Engineer: A phenylalanine sits among leucines on a helical face of our target, a PH domain-containing protein from Saprospiraceae bacterium.

The target sequence is: MGDNLFPEYSEQFLEDADHEKKWLAIIQQRVEELLEKDPGLLFSHLYRLDVEESILQSILKNVSANQLPTAISEEIWKRQKARIMSRKNNPQGWILDSDF

The starting nanobody is: QVQLVESGGGLVQPGGSLRLSCAASGSISSLLRTGWYRQAPGEQRESVASMFPGMPAQYADSVKGRFTISRDNAKNTVALQMNSLKPEDTAVYYCHAVRTENLQRNEYWGQGTQVTVSS

Structure prediction before any mutation:
Amino acid sequence: MGDNLFPEYSEQFLEDADHEKKWLAIIQQRVEELLEKDPGLLFSHLYRLDVEESILQSILKNVSANQLPTAISEEIWKRQKARIMSRKNNPQGWILDSDF
Amino acid sequence: QVQLVESGGGLVQPGGSLRLSCAASGSISSLLRTGWYRQAPGEQRESVASMFPGMPAQYADSVKGRFTISRDNAKNTVALQMNSLKPEDTAVYYCHAVRTENLQRNEYWGQGTQVTVSS
Repeated sequence: MGDNLFPEYSEQFLEDADHEKKWLAIIQQRVEELLEKDPGLLFSHLYRLDVEESILQSILKNVSANQLPTAISEEIWKRQKARIMSRKNNPQGWILDSDF
Repeated sequence: QVQLVESGGGLVQPGGSLRLSCAASGSISSLLRTGWYRQAPGEQRESVASMFPGMPAQYADSVKGRFTISRDNAKNTVALQMNSLKPEDTAVYYCHAVRTENLQRNEYWGQGTQVTVSS
């Protein structure tokens, strides 16, 4: 379950604005569901993505409740993009991590 | 709504220990963030310890290594274990929680429990 909580962003669509928008919409819907029904699952996954607690605390403090799914989804996107860029810059698998 | 009720405060000598407990009415599993704050006379209320579900706890630098926050979802409680207490830990301690439901965010505070560290 933890491996596939959110769909992975395919590298072949990097810099494809239409595909990114569709992916973010799916993520936003899923985040909204988890915030209501299982926040523990959501936040444990964010921890596995290396989203910093201080960022989440800032979002919770500063972002209106109805915009929380959007703000959190953008953080998920930032981590997915960072992982894609890391794999392209380090093809030897310097970051060997089964957590994600 | 969620009600928070603290217990476990009291008078203790420097170096002693206390365990604070916060009982929640309503499911703690729906809470996004739980924590403890404290306020000494004439001071602003400050964060002591907090946690998101599924993430490591965070602590103020002044209590790190001495205090431990924990959640018990089965008992619907949040606890703060306080060891190696110092006079500067004297304050009213408040349980705090944040809940989001139907895209509305609510904060809840307990009534506070006094901790006094004095010889």

How do they meet?

Analyst: The structures and binding outcomes here are all predictions, with no measured affinities behind them. That phenylalanine is the target's Phe43, contacted by the binder's Leu32 in CDR1 and Phe52, Pro53 and Met55 in CDR2. From CDR3, Leu103 rests against the target's Glu32 and Asn66, while Arg105 hydrogen-bonds to the target's backbone. Each variant is compared with the parent sequence, meaning the best design so far.

Engineer: So if I introduce R33T+F52M, does binding go down?

Analyst: Yes, it is predicted to drop. In the parent, Arg33 of CDR1 lies against the target's Gln57 and Leu60, and Phe52 touches both of those plus the target's Phe43, Glu53 and Leu56. The variant has no reliable pose. Losing the ring's broad surface could explain that, but the two mutations cannot be separated here.

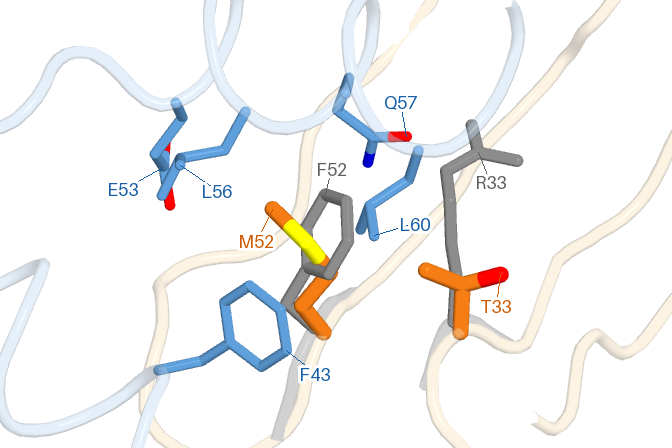
R33T+F52M beside the target's Phe43, Gln57 and Leu60, with old side chains gray, new ones orange and target residues blue. The close-ups each come from a single predicted structure, whose polar contacts are dashed; only those that persist from model to model count as bonds in the text.

Engineer: Would the S30G variant outcompete the parent sequence for the target?

Analyst: Plausibly not; they look evenly matched in the predictions. Ser30 in CDR1 only grazes the target's Pro39, and glycine does likewise, so the hydroxyl seems to contribute little. The parent stays.

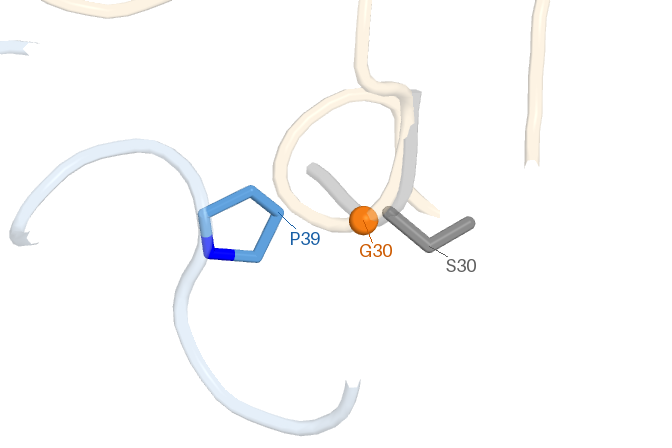
S30G beside the target's Pro39.

Engineer: Would F52I hurt the binder's grip on the target?

Analyst: Yes, it is expected to weaken binding, and the variant cannot be placed with confidence. Isoleucine is still hydrophobic, but its short, branched shape probably cannot span the target from Phe43 to Leu60 as the flat ring does.

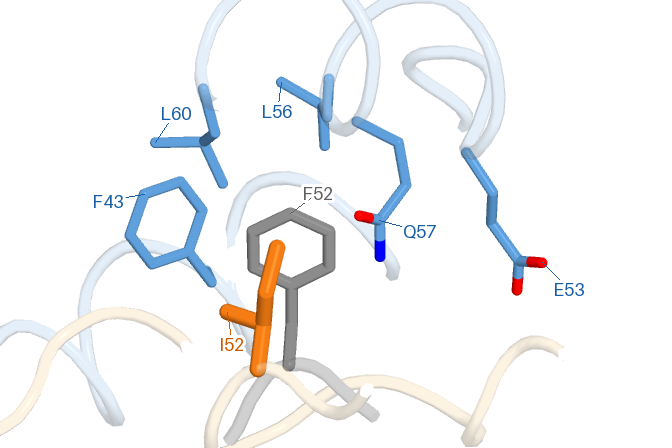
F52I with the target's Phe43, Leu56 and Leu60.

Engineer: Is binding enhanced by R33K+L103I?

Analyst: No, predicted binding is diminished. Lysine keeps the charge of the binder's Arg33 but lacks its flat guanidinium group, and isoleucine moves the branch point of the side chain facing the target's Glu32 and Asn66. No dependable pose emerges to show which matters.

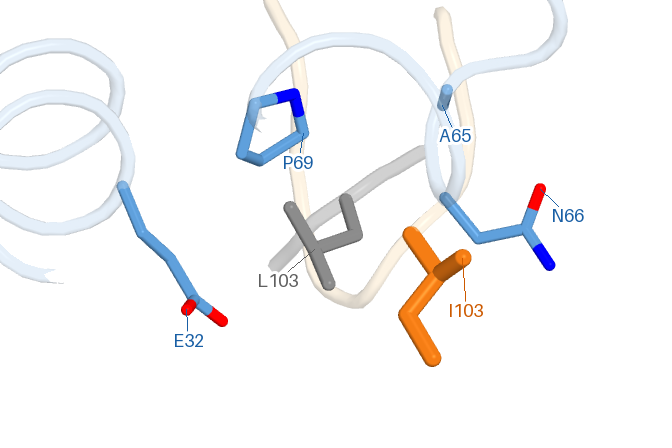
L103I with the target's Glu32, Asn66 and Pro69.

Engineer: If I introduce L103V, does binding fall?

Analyst: No, it is computed to hold steady. Valine keeps the contact with the target's Asn66 and loses Glu32, while the binder's Gln58 gains a hydrogen bond to the target's Glu53. This tolerance hints that R33K was the costlier half of the previous pair. The parent keeps its leucine.

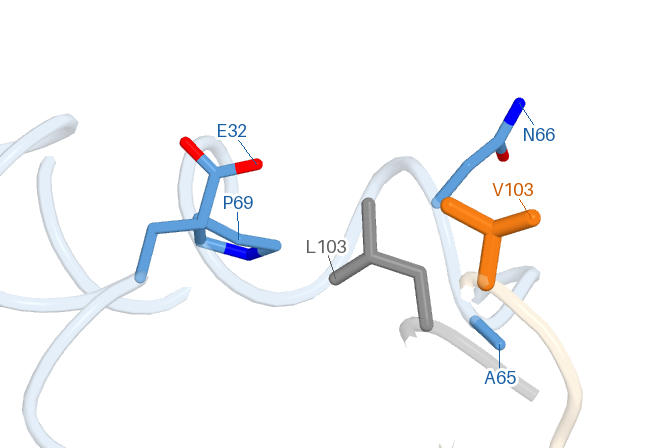
L103V with the target's Glu32, Asn66 and Pro69.

Engineer: Would M55A outcompete the parent sequence?

Analyst: No, it is predicted to lose. The binder's Met55 stretches across the target's Phe43, Tyr47, Glu53 and Leu56. The alanine variant's placement is uncertain, and a lone methyl group presumably leaves much of that surface uncovered.

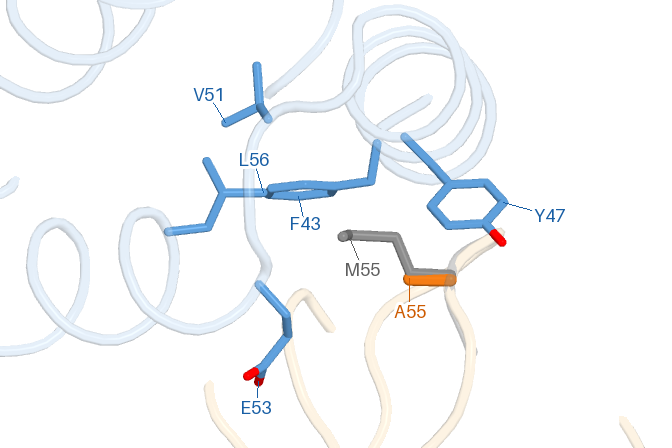
M55A laid onto the parent's pose, with the target's Phe43, Tyr47, Glu53 and Leu56.

Engineer: Would Q58H+L103F loosen the binder's grip?

Analyst: No, modelled binding stays about level. Histidine in CDR2 leans on the target's Glu53 as glutamine does. The new phenylalanine touches the target's Asn66 but not Glu32, and the binder's Leu32 slips off the target's Leu35. The extra bulk brings no evident benefit, and neither mutation is kept.

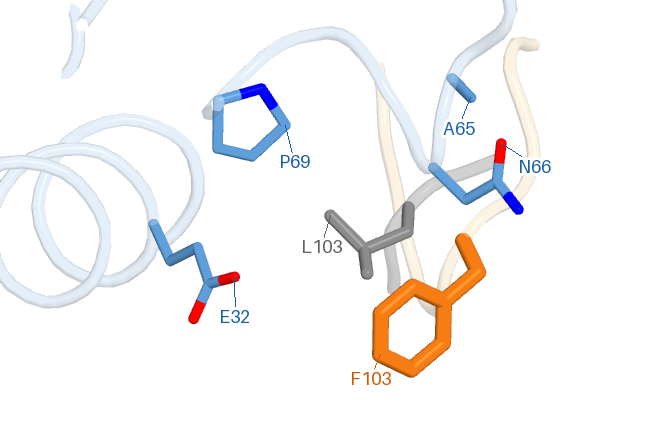
L103F with the target's Glu32, Asn66 and Pro69.

Engineer: Does F52W enhance binding?

Analyst: No, it is predicted to diminish it, and no convincing pose is found. Tryptophan may be too large for the space that the binder's Phe52 fills between the target's Phe43 and Leu60. Since isoleucine also loses, the position seems to select for shape as well as hydrophobicity.

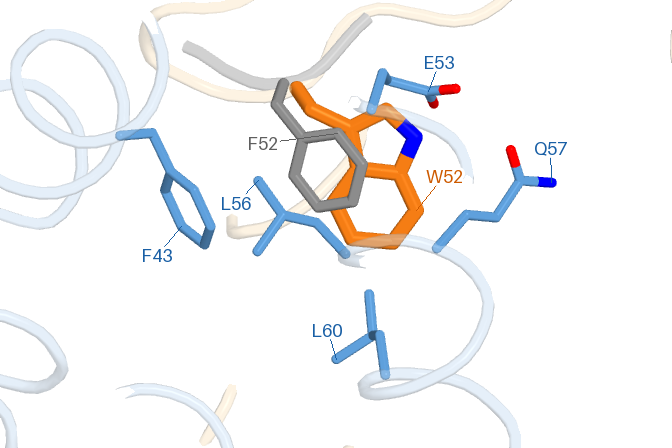
F52W laid onto the parent's pose, with the target's Phe43, Leu56 and Leu60.

Engineer: So if I introduce S50N+P53N, does binding go down?

Analyst: Yes, the computed binding drops. In CDR2, Ser50 merely brushes the target's Glu53, whereas Pro53 sits on the target's Pro39, Gly40 and Phe43. A polar amide could be costly against that largely nonpolar patch, but the variant's pose is unresolved and either asparagine may be responsible.

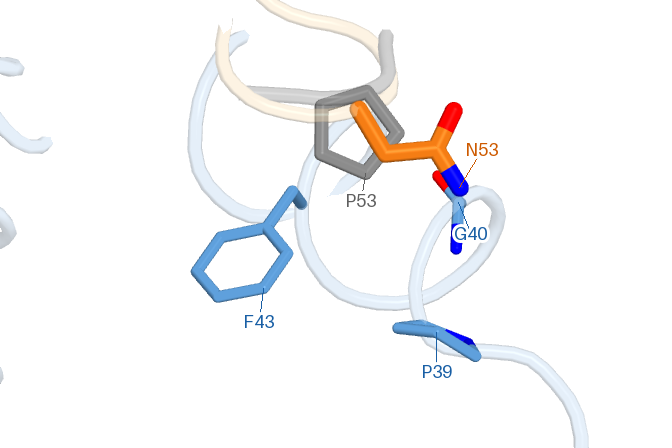
P53N laid onto the parent's pose, with the target's Pro39, Gly40 and Phe43.

Engineer: Would Q58H alone beat the parent sequence to the target?

Analyst: Plausibly not; the prediction is roughly a tie. Both side chains rest on the target's Glu53, so the ring appears to add nothing new. The binder keeps Gln58.

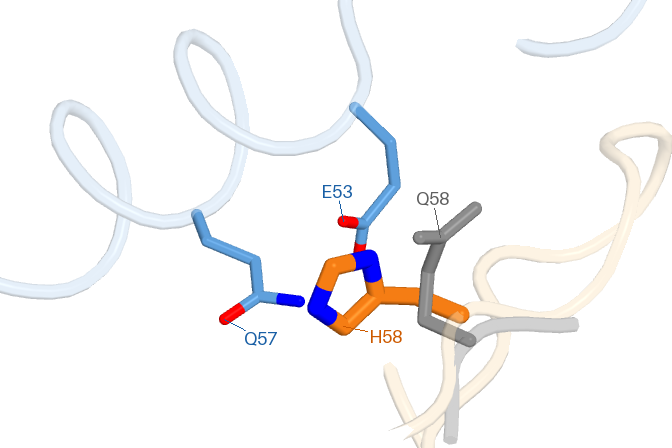
Q58H with the target's Glu53 and Gln57.

Engineer: Would S30D hurt the binder's hold?

Analyst: Yes, weaker binding is predicted. The binder's Ser30 hardly meets the target's Pro39, and the aspartate variant has no trustworthy pose, so contacts do not explain the loss. Given that glycine is tolerated, the added charge or bulk may be the problem.

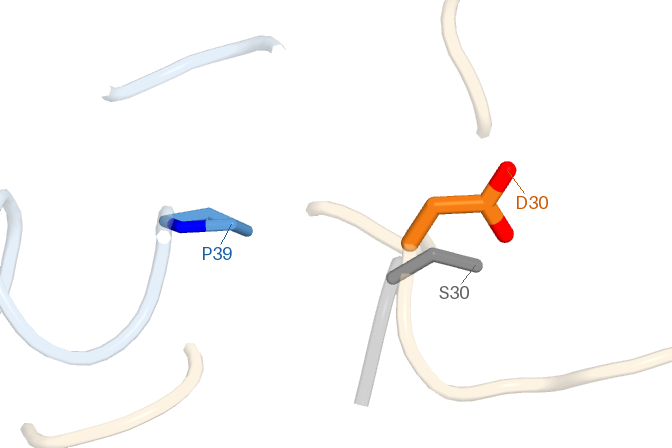
S30D beside the target's Pro39.

Engineer: Is binding enhanced by L32F+R105G?

Analyst: No, it is expected to be diminished, with no settled pose. The binder's Leu32 fits against the target's Leu35, Pro39 and Phe43, where a ring might crowd. Glycine also removes the Arg105 side chain that hydrogen-bonds to the target's backbone at Leu60 and Val63. Either change could account for it.

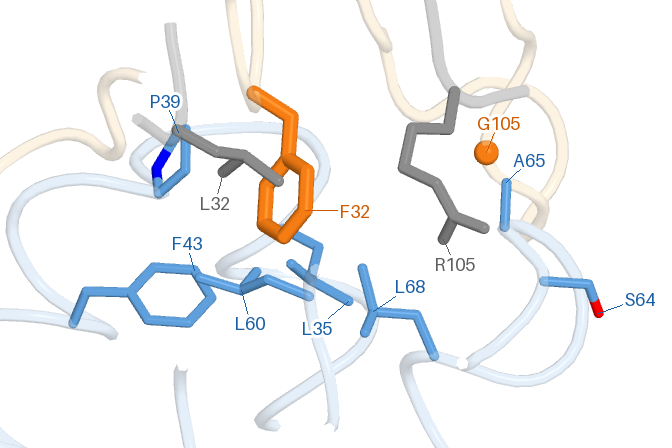
L32F+R105G with the target's Leu35, Pro39, Phe43 and Leu60.

Engineer: If I introduce P53V, does binding go down?

Analyst: No, predicted binding goes up by a large margin. Valine covers the same target residues as proline: Pro39, Gly40 and Phe43. Around it, the binder's Met55 gains the target's Gln57 and Leu60, and the binder's Pro56 gains the target's Glu53. In CDR1, Leu32 lets go of the target's Leu35 and Pro39, and Arg33 of its Gln57.

Removing proline's backbone constraint may let CDR2 settle better while keeping a nonpolar side chain on the patch. This variant becomes the parent sequence.

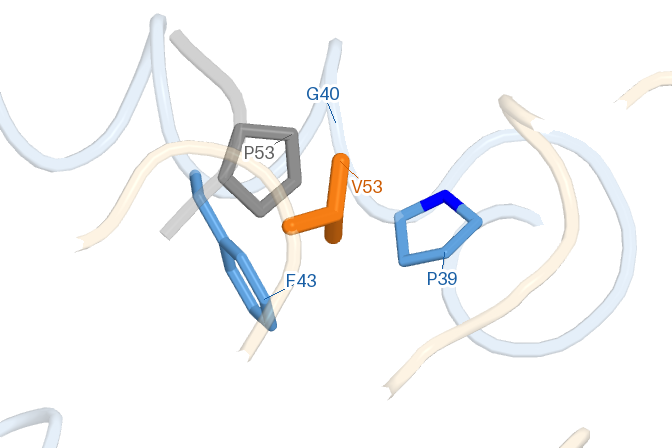
P53V with the target's Pro39, Gly40 and Phe43.

Engineer: Would S30G+T100I outcompete that new parent?

Analyst: Yes, on the predictions it plausibly would. Position 30 stays at the fringe, skimming the target's Glu36 and Pro39. In CDR3, Ile100 contacts the target's Leu35 as threonine does, while the binder's Arg105 loses a contact with the target's Ala65.

S30G alone is neutral in the starting design, so T100I is the likelier cause, perhaps because a hydrocarbon suits that leucine better than a hydroxyl does. Both mutations carry forward.

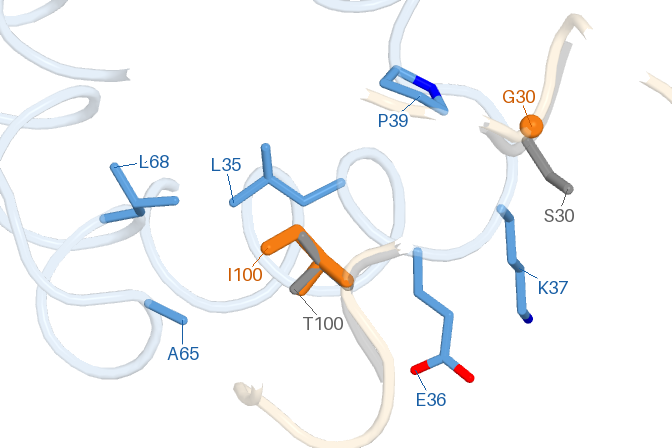
S30G+T100I with the target's Leu35, Glu36, Pro39 and Leu68.

Engineer: Would I100L hurt the binder's grip?

Analyst: Yes, it is predicted to weaken binding sharply. Leucine keeps the target's Leu35 and even reaches Leu68, but its CDR3 neighbours suffer. Asn102 loses its backbone hydrogen bond to the target's Glu36, and Leu103 leaves the target's Asn66 and Pro69. Moving the branch point seems to disturb how the loop sits.

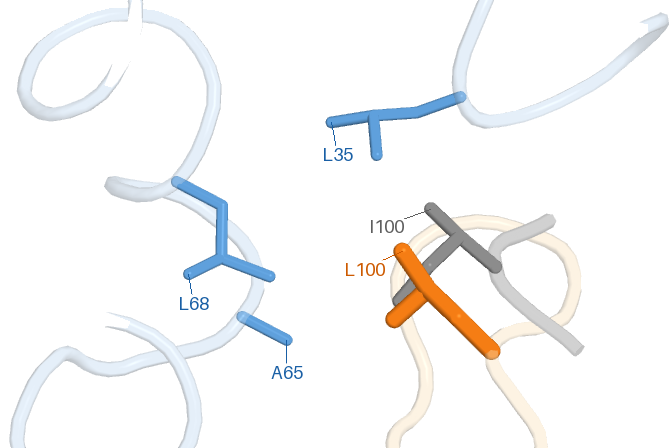
I100L with the target's Leu35, Ala65 and Leu68.

Engineer: Is binding enhanced by M55F+R105K?

Analyst: No, modelled binding is diminished. The ring keeps the target's Phe43 and Leu56 and adds Leu46, Tyr47 and Glu53, but gives up Gln57 and Leu60. Lysine rests on the target's Leu60 and bonds to its backbone, but lacks arginine's bond to Val63. A new hydrogen bond from the binder's Gln58 to the target's Glu53 apparently does not compensate. Neither mutation can be blamed alone.

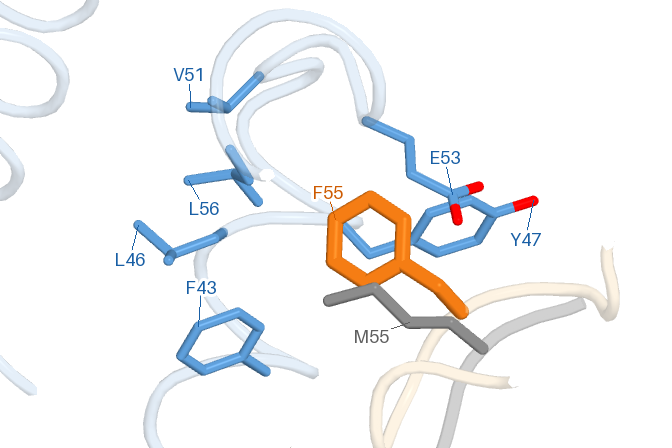
M55F with the parent laid onto the new pose, beside the target's Phe43, Leu46, Tyr47 and Leu56.

Engineer: So if I introduce I100V, does binding fall?

Analyst: Yes, a drop is expected. Valine branches like isoleucine but is a carbon smaller, and it only skims the target's Leu35, Glu36 and Leu68. Taken with leucine, this suggests the position needs both branching near the backbone and enough reach to meet Leu35.

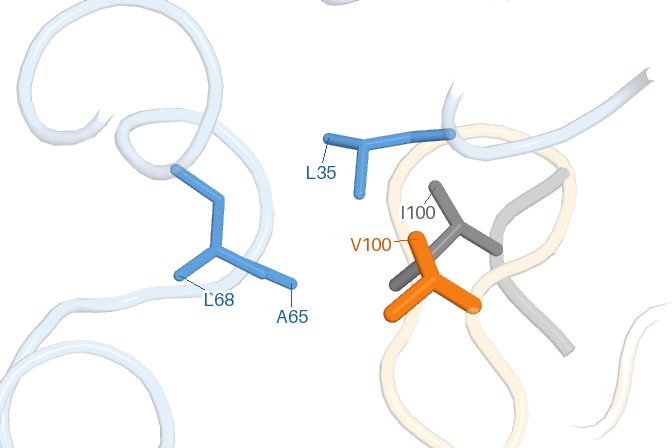
I100V with the target's Leu35, Ala65 and Leu68.

Engineer: Would P56T outcompete the parent sequence?

Analyst: Yes, it is predicted to win. Pro56 in CDR2 simply rests against the target's Glu53. Threonine makes backbone hydrogen bonds to the target's Glu53 and Gln57, plus a side-chain bond to Glu53, and the binder's Phe52 gains the target's Lys61. Proline has neither a backbone NH nor a hydroxyl, so supplying donors to this polar spot probably explains the gain. P56T joins the parent sequence.

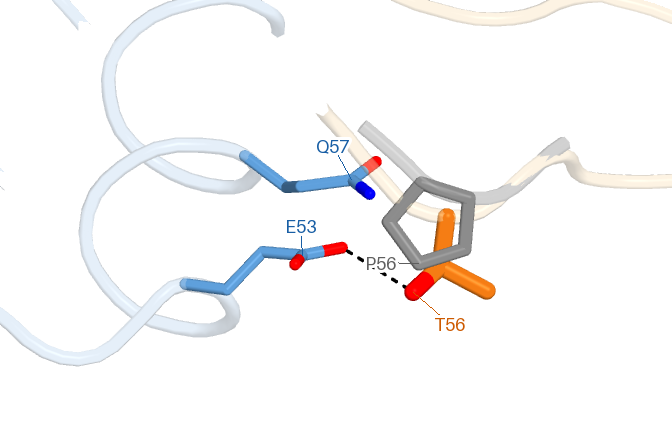
P56T with the target's Glu53 and Gln57.

Engineer: Would M55V hurt the binder's grip?

Analyst: Yes, computed binding is far weaker. The binder's Met55 spans the target's Phe43, Glu53, Leu56, Gln57 and Leu60, whereas valine holds no consistent contact. As with alanine, the side chain is probably too short.

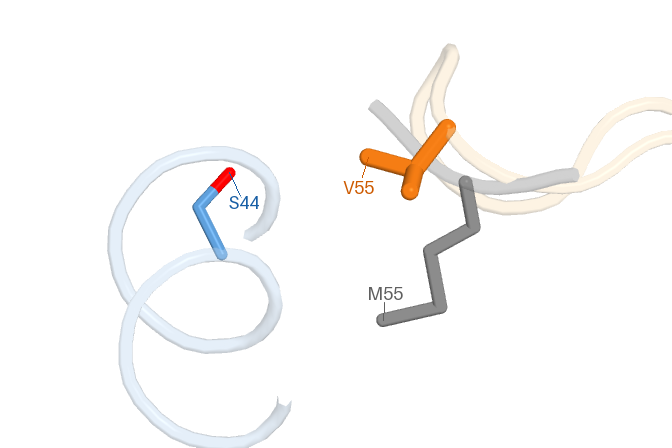
M55V with the parent laid onto the new pose, beside the target's Ser44.

Engineer: Which design comes out best overall?

Analyst: The one carrying S30G+P53V+P56T+T100I. It is predicted to bind far better than the start, with a confidently modelled interface.

Its sequence is: QVQLVESGGGLVQPGGSLRLSCAASGSISGLLRTGWYRQAPGEQRESVASMFVGMTAQYADSVKGRFTISRDNAKNTVALQMNSLKPEDTAVYYCHAVRIENLQRNEYWGQGTQVTVSS

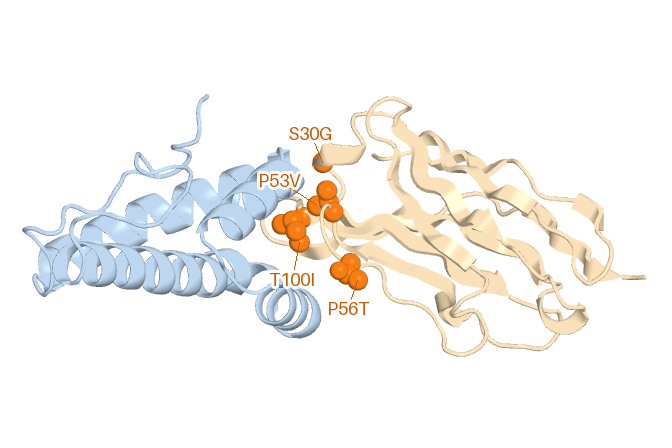
The final complex, with the target pale blue, the binder pale orange and side chains that differ from the start as orange spheres.

Engineer: What does this target want from a binder?

Analyst: The predictions favor closely fitted hydrophobic side chains over the target's Phe43 and Leu60, mostly from CDR2. That means phenylalanine at binder position 52, a compact valine at 53 and a long, flexible methionine at 55, with Leu32 of CDR1 alongside. At binder position 56, they favor threonine, which can hydrogen-bond to the target's Glu53 and Gln57.

In CDR3, they favor isoleucine at 100 against the target's Leu35. The binder's Arg99 and Asn102 hydrogen-bond with the target's Glu36, and its Arg105 with the target's backbone at Leu60 and Val63. Those look worth keeping, though no variant isolates them. Binder positions 58 and 103 seem more forgiving.

The predictions argue against aspartate at binder position 30, isoleucine or tryptophan at 52, short side chains at 55, and even such close relatives of isoleucine as leucine or valine at 100.